# A minibinder against a Williamsia endonuclease domain-containing protein

The target was an endonuclease domain-containing protein from Williamsia, possibly a single domain of it. Its site comprised an exposed strand edge and neighboring helices, with a hydrophobic patch bordered by arginines and histidines.

Target sequence: MLDRAPSPVTVCAPRGRHGSRLDGVAVVHRDLDPADVVTVDGLPIVSKALAALEASVTHGAGVLDTALQRRMVTLDEVIATNDRYPGRTGAPRASAIIAACATGARSQAERLAHRLLREAGISGWTANAAASGYEGDILFEAARVLVEIDGFAFHSAASDFQRDRTRQNALVAAGWTVLRFTWADLTERPGHVVAMISHALRRAA

Starting binder sequence: SESDEDNIPGKVVIEIEKEEDGFSISANVFPKNKPDKVLFEFEVLVSKGKFKDALLSVLEFSEEVLNE

Here is the predicted structure of the unmutated complex.
Amino acid sequence: MLDRAPSPVTVCAPRGRHGSRLDGVAVVHRDLDPADVVTVDGLPIVSKALAALEASVTHGAGVLDTALQRRMVTLDEVIATNDRYPGRTGAPRASAIIAACATGARSQAERLAHRLLREAGISGWTANAAASGYEGDILFEAARVLVEIDGFAFHSAASDFQRDRTRQNALVAAGWTVLRFTWADLTERPGHVVAMISHALRRAA
Amino acid sequence: SESDEDNIPGKVVIEIEKEEDGFSISANVFPKNKPDKVLFEFEVLVSKGKFKDALLSVLEFSEEVLNE
Repeated sequence: MLDRAPSPVTVCAPRGRHGSRLDGVAVVHRDLDPADVVTVDGLPIVSKALAALEASVTHGAGVLDTALQRRMVTLDEVIATNDRYPGRTGAPRASAIIAACATGARSQAERLAHRLLREAGISGWTANAAASGYEGDILFEAARVLVEIDGFAFHSAASDFQRDRTRQNALVAAGWTVLRFTWADLTERPGHVVAMISHALRRAA
Repeated sequence: SESDEDNIPGKVVIEIEKEEDGFSISANVFPKNKPDKVLFEFEVLVSKGKFKDALLSVLEFSEEVLNE
């Protein structure tokens, strides 16, 4: 099997449509959100995010890790995909895999942010330091500017809904300016991220 | 959002929330003809005295992203 024809290809079809039988192809009728279906050469197929997530549930977190590293999917895409099907078999395992990958992706995004700052010649910051008693990602103590990188849709969604109001109020009361960027911002528009950080630092001076 | 995408202007959506001691300013920048895609998304949290300057900066950077 491993050195022969590839594994069966999952072809999605709307409920009520008839699929055809092909050698080496398994046709599965699924009720999928249109966001999880893409068209390739006129054939509707499962999105890369859904495919990676489901393959990870079957074969382990390494599948999702590899897909993220190769930039085939983003963590936000995978989380949004997972959230569309909360009652599916394997949902708790899928969520656990996403959480583990998010921890690794956060570390990579933090390293990217540090590299961008160094390459831009921006100094005066410390990583993972306390701002008025609260840990922050990138802290400019003298300017009282805190930069946070949010982009794990699992943690990002939790951050948006479970934001610690006590932390936010304390930081603002202590005179901190907080800038929050997504991980996509860092990777796709790094110049804008650096420009906004530089602007905030100039204004604090 | 599907049938008329070719004539949809890009836009910036700004959301402002008053916090106890300041403001949260969130911005989402959307490209021309792709209203469901986000080009740039960020948030600035500032004290009350810094709100006007922060809002102007958010608008300026959002417009720069939109015009690129």

Nothing was assayed; all structures and effects on binding were a model's predictions.

Binder residues run from 1 to 68, and higher numbers here belong to the target. The binder's third strand paired with target V178 and R180 through the backbones of L45 and E43, while its helix lay along the target helix bearing H192, M196, H199 and R203. Each candidate was made from the parent sequence, meaning the best design up to that point.

## The binder's loops

N7L+D21N was predicted to strengthen binding. Loop position 7 made no steady target contact before or after. At loop position 21, asparagine kept the contact with target A173 and added a hydrogen bond to the N169 backbone, plausibly because an amide can donate where a carboxylate cannot. Binder E19 also gained a salt bridge to R165. Both substitutions entered the parent sequence.

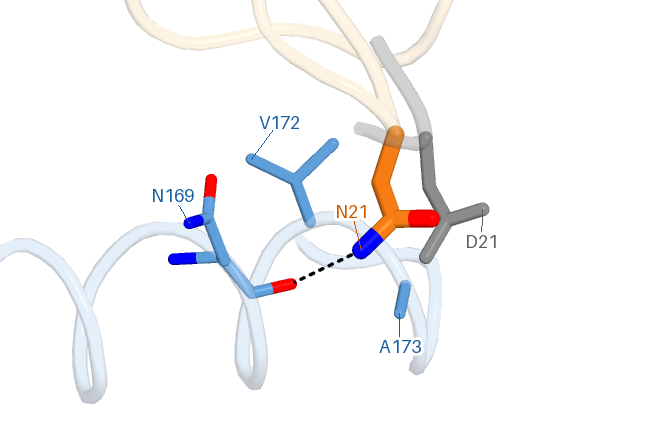
D21N beside target N169, V172 and A173, with the old side chain gray, the new one orange and target residues blue. Only one of the repeated predictions is pictured each time, with dashes for its possible hydrogen bonds; the discussion ignores those that don't recur across predictions.

N28D+E68I was far less likely to bind, by the model. On the second strand, D28 gained a hydrogen bond to target H155, but isoleucine at the binder's terminus gave up glutamate's salt bridge to R189 and hydrogen bond to H192. Binder L39, F40 and F61 also lost contacts, suggesting a wider disturbance.

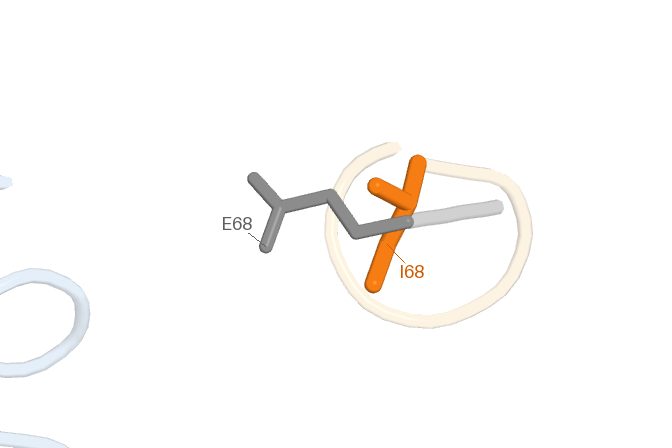
E68I, with the parent binder superposed on the new pose.

## The paired strand and adjacent helix

L45I+S57I left predicted binding about unchanged and was not kept. On the third strand, isoleucine preserved leucine's backbone pairing and its contacts with target Q168, V172 and V178. In the helix, I57 exchanged serine's hydrogen bond to H199 for nonpolar contact with the same residue.

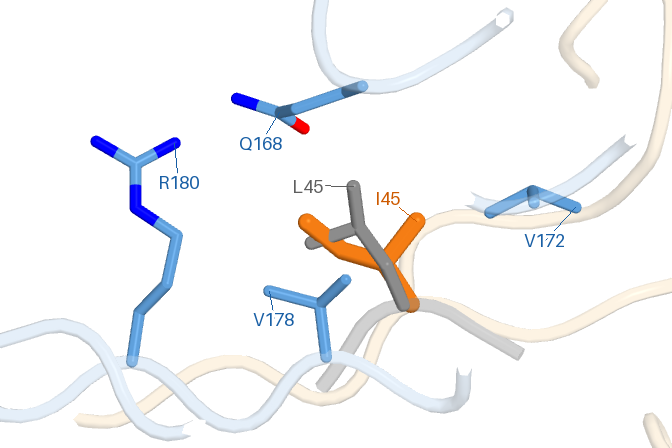
L45I among target Q168, V172, V178 and R180.

F40Y+V44F was predicted to weaken binding greatly. In the parent's third strand, F40 nestled among target F181, H192, V193 and M196, and V44 rested against L179. The candidate could not be placed reliably, so crowding by the larger side chains was only a possible explanation.

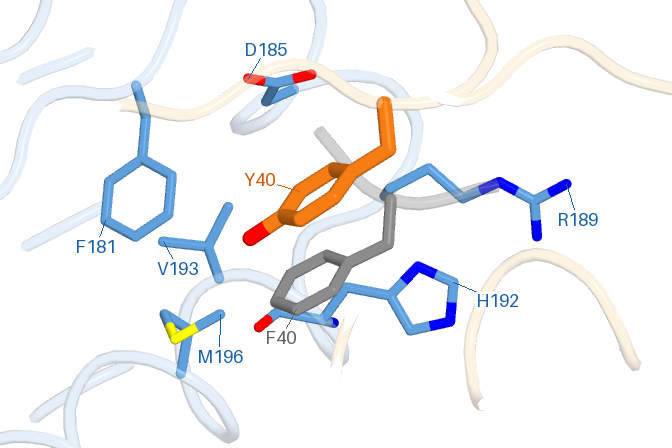
F40Y with target F181, D185, R189, H192, V193 and M196.

## The arginines around the rim

E43Q+D53H made the design far less likely to bind, by the model. Strand residue Q43 kept its backbone pairing with target R180, but a neutral hydrogen bond replaced the salt bridge. In the helix, H53 only grazed R203, which aspartate had bridged. Losing two acidic partners for these arginines probably outweighed a new bond from binder K50 to the G175 backbone.

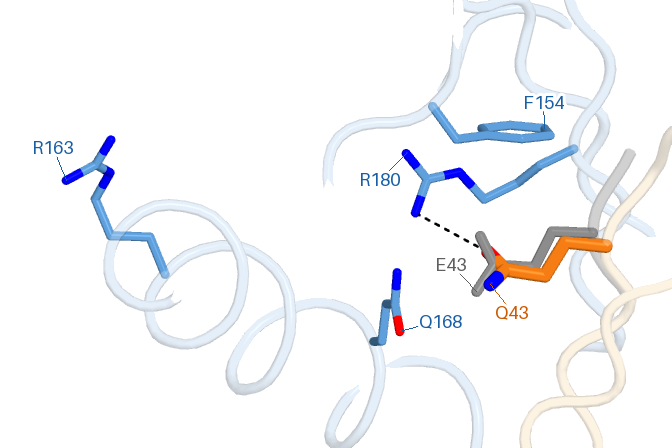
E43Q near target F154, R163, Q168 and R180.

For E19T+D53A, the prediction was weaker binding. Loop residue 19 lost its salt bridge to target R165, and residue 53 lost its bridge to R203, leaving both short, neutral replacements with little contact. A new hydrogen bond from binder S57 to R203 apparently did not compensate.

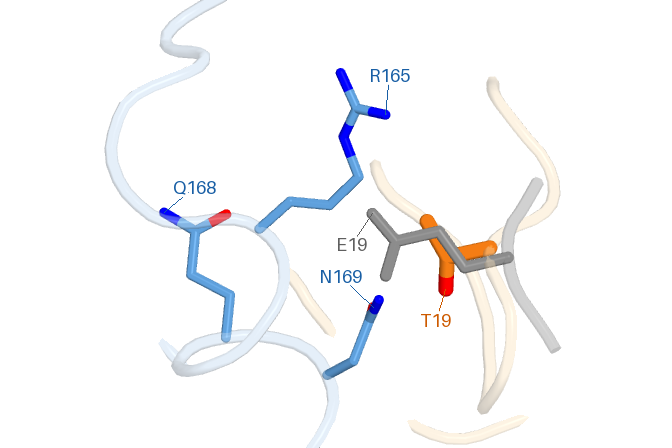
E19T near target R165, Q168 and N169.

E43Y+E68N was predicted to weaken binding sharply. Tyrosine retained the backbone pairing and lay against target R180 but could not balance its charge, while terminal N68 let go of R189 and H192. Lost charge pairing was again a reasonable inference, though neither position was tested alone.

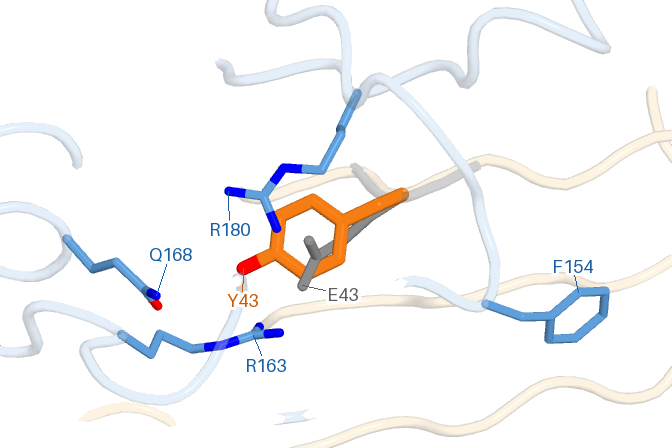
E43Y with target F154, R163, Q168 and R180.

By the model, E17D+D53N was less likely to bind. On the first strand, D17 kept the charge but lost the salt bridge to target R165, presumably for lack of reach. N53 kept roughly the shape but lost the charge and its bridge to R203, which bonded to binder S57 instead.

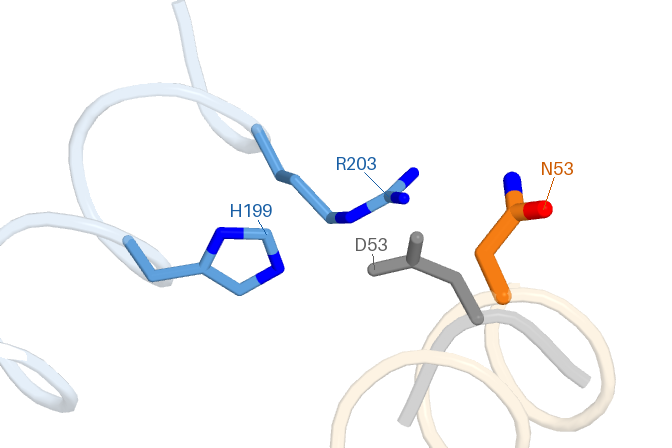
D53N beside target H199 and R203.

The candidate N21W+D53H was predicted to bind much more weakly. In the loop, tryptophan lay against target N169 and V172 and hydrogen-bonded to N169, but surrendered asparagine's backbone bond and A173 contact. H53 again lost the R203 salt bridge. Both candidates containing D53H fared very poorly, so tryptophan's own effect remained unclear.

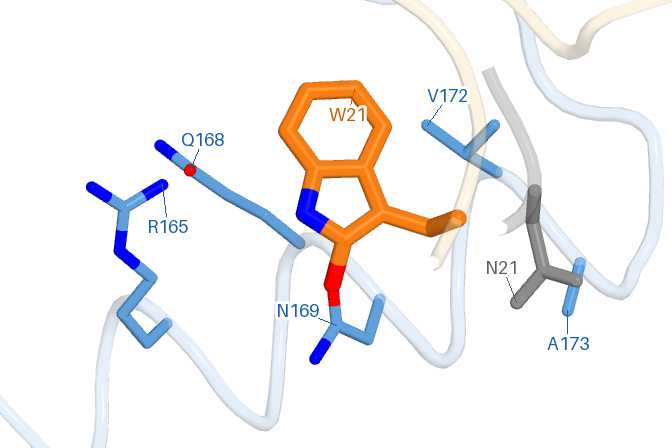
N21W among target R165, Q168, N169, V172 and A173.

## The ends of the paired strand

L39E+V46Y was much less likely to bind, by the model. The parent's L39 had made a backbone hydrogen bond to target R189, while V46, at the strand's other end, touched T177. No dependable arrangement emerged for the candidate, so contacts could not show whether the new charge or the added bulk was responsible.

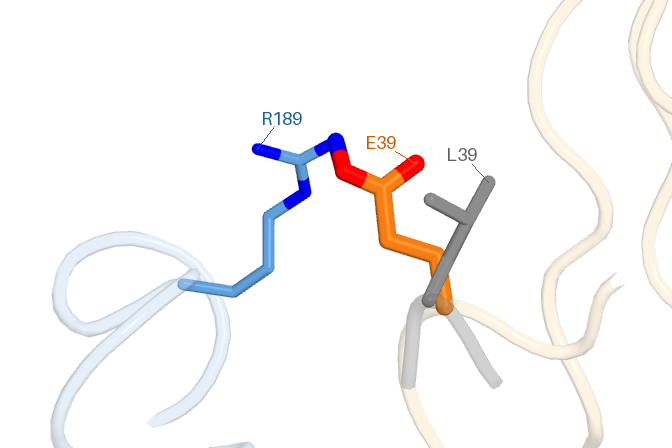
L39E beside target R189.

A large weakening of binding was predicted for F40M+E41P. F40 had occupied the hydrophobic patch, and E41 had touched target F154 and T182 and bonded through its backbone to D185. The new complex was too uncertain to interpret, but proline lacks a backbone amide hydrogen and suits strands poorly, making it a plausible cause.

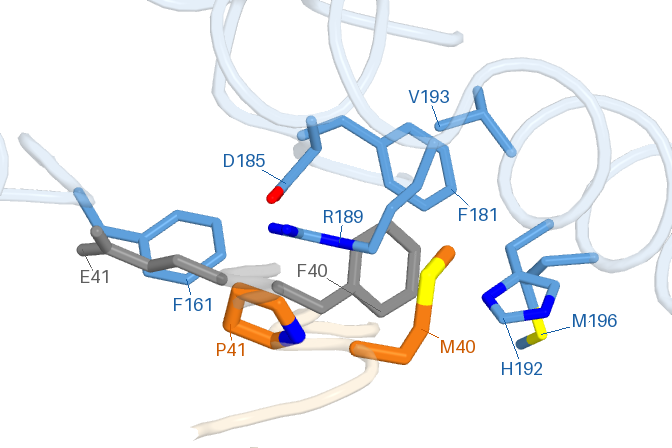
F40M+E41P with target F161, F181, D185, R189, H192, V193 and M196.

## The helix face and neighboring strand

V46A+S57A was more likely to bind, by the model. Strand residue A46 retained only faint contact with target T177, while helix residue A57 traded the H199 hydrogen bond for close contact with H199 and R203. Binder L56 now met R203, V58 met M196, and K50 bonded to the G175 backbone, suggesting that small side chains let the helix settle more snugly. The E17 and D53 salt bridges and the contact between F40 and M196 were lost. Both substitutions joined the parent sequence.

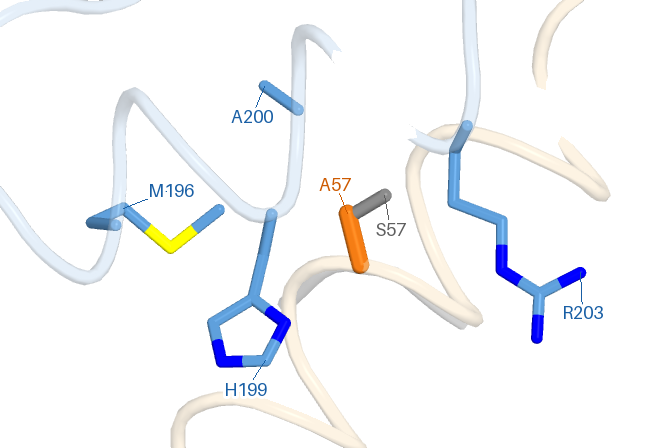
S57A near target M196, H199, A200 and R203, with the parent binder superposed on the new pose.

Against this parent, L45M+E64R was predicted to weaken binding. Methionine kept the strand pairing but lost leucine's contact with target R180. In the helix, R64 gave up glutamate's hydrogen bond to H199 and merely brushed H192 and A195. A positive charge may have suited this arginine-bordered surface poorly.

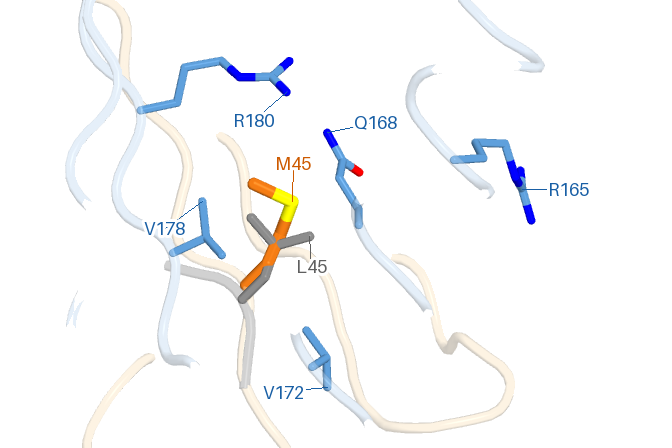
L45M among target R165, Q168, V172, V178 and R180.

E19N+A57F was less likely to bind, by the model. Loop position 19 stayed at the fringe of the interface. F57 reached target L179 and M196 and kept H199, but left R203, and the recently gained contacts of binder L56 and V58 disappeared. The ring may have propped the helix away, even though the E17 salt bridge returned.

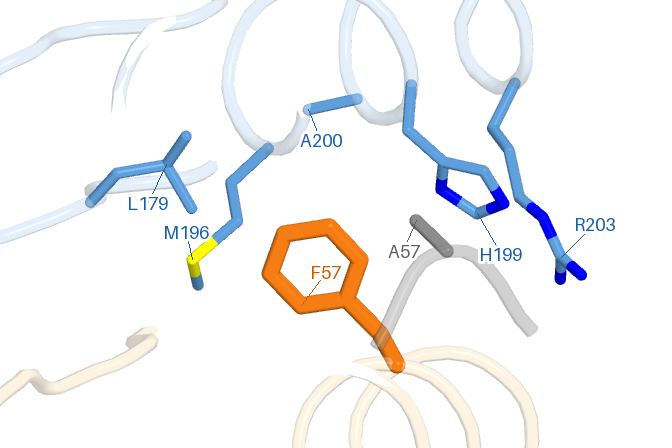
A57F with target L179, M196, H199, A200 and R203.

## The helix start and hydrophobic patch

L39Y+K50I was predicted to weaken binding substantially. In the parent, strand residue L39 leaned against target R189, and helix residue K50 donated a hydrogen bond to the G175 backbone. Isoleucine's side chain could not supply that bond, but without a trustworthy structure the cause stayed unresolved.

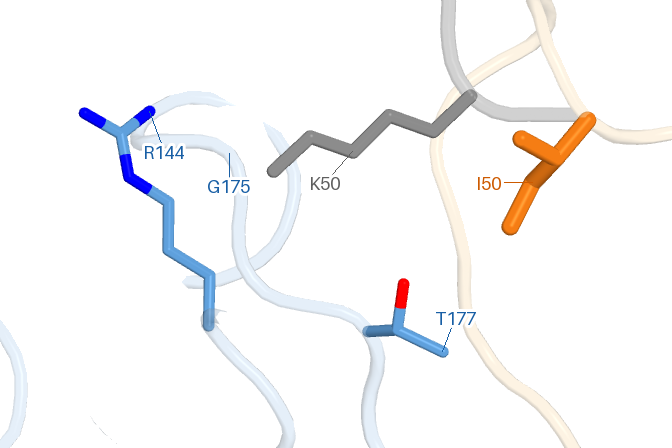
K50I near target R144, G175 and T177.

F40M+K50R was about as likely to bind as the parent sequence, by the model, and was not adopted. M40 kept phenylalanine's contacts except that with target R189. R50 retained the G175 bond and added others to T177 and the backbones of A143 and R144. The effects may have offset each other, but this tolerance of methionine pointed toward proline as the problem in F40M+E41P.

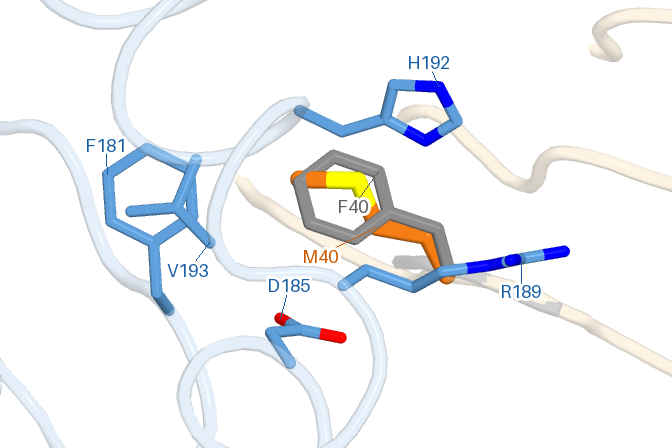
F40M among target F181, D185, R189, H192 and V193.

## The whole interface

The best design carried N7L+D21N+V46A+S57A and was far more likely to bind than the starting sequence, by the model.

Final binder sequence: SESDEDLIPGKVVIEIEKEENGFSISANVFPKNKPDKVLFEFEVLASKGKFKDALLAVLEFSEEVLNE

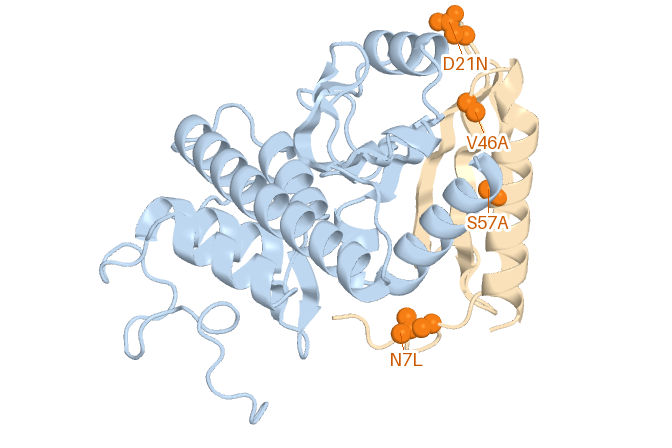
The final complex, with the target pale blue, the binder pale orange and side chains that differ from the start as orange spheres.

Because substitutions came in pairs, preferences at single positions remained inferences. The predictions favored a binder strand paired with target V178 and R180 through positions 45 and 43, with hydrophobic side chains at 40, 42, 44 and 45. These joined helix residues V58 and F61 in covering the patch around target L179, F181 and M196. Alanine was favored at 46 and 57, as were hydrogen-bond donors facing the target backbone: asparagine at 21 and lysine or arginine at 50.

Around the rim, the predictions favored acidic binder residues: E43 facing R180, D53 near R203, E64 at H199 and E68 at H192, although the best design did without the D53 salt bridge. They disfavored candidates that removed those acids, put proline in the paired strand, or introduced larger aromatic side chains at 21, 39, 40, 44, 46 or 57.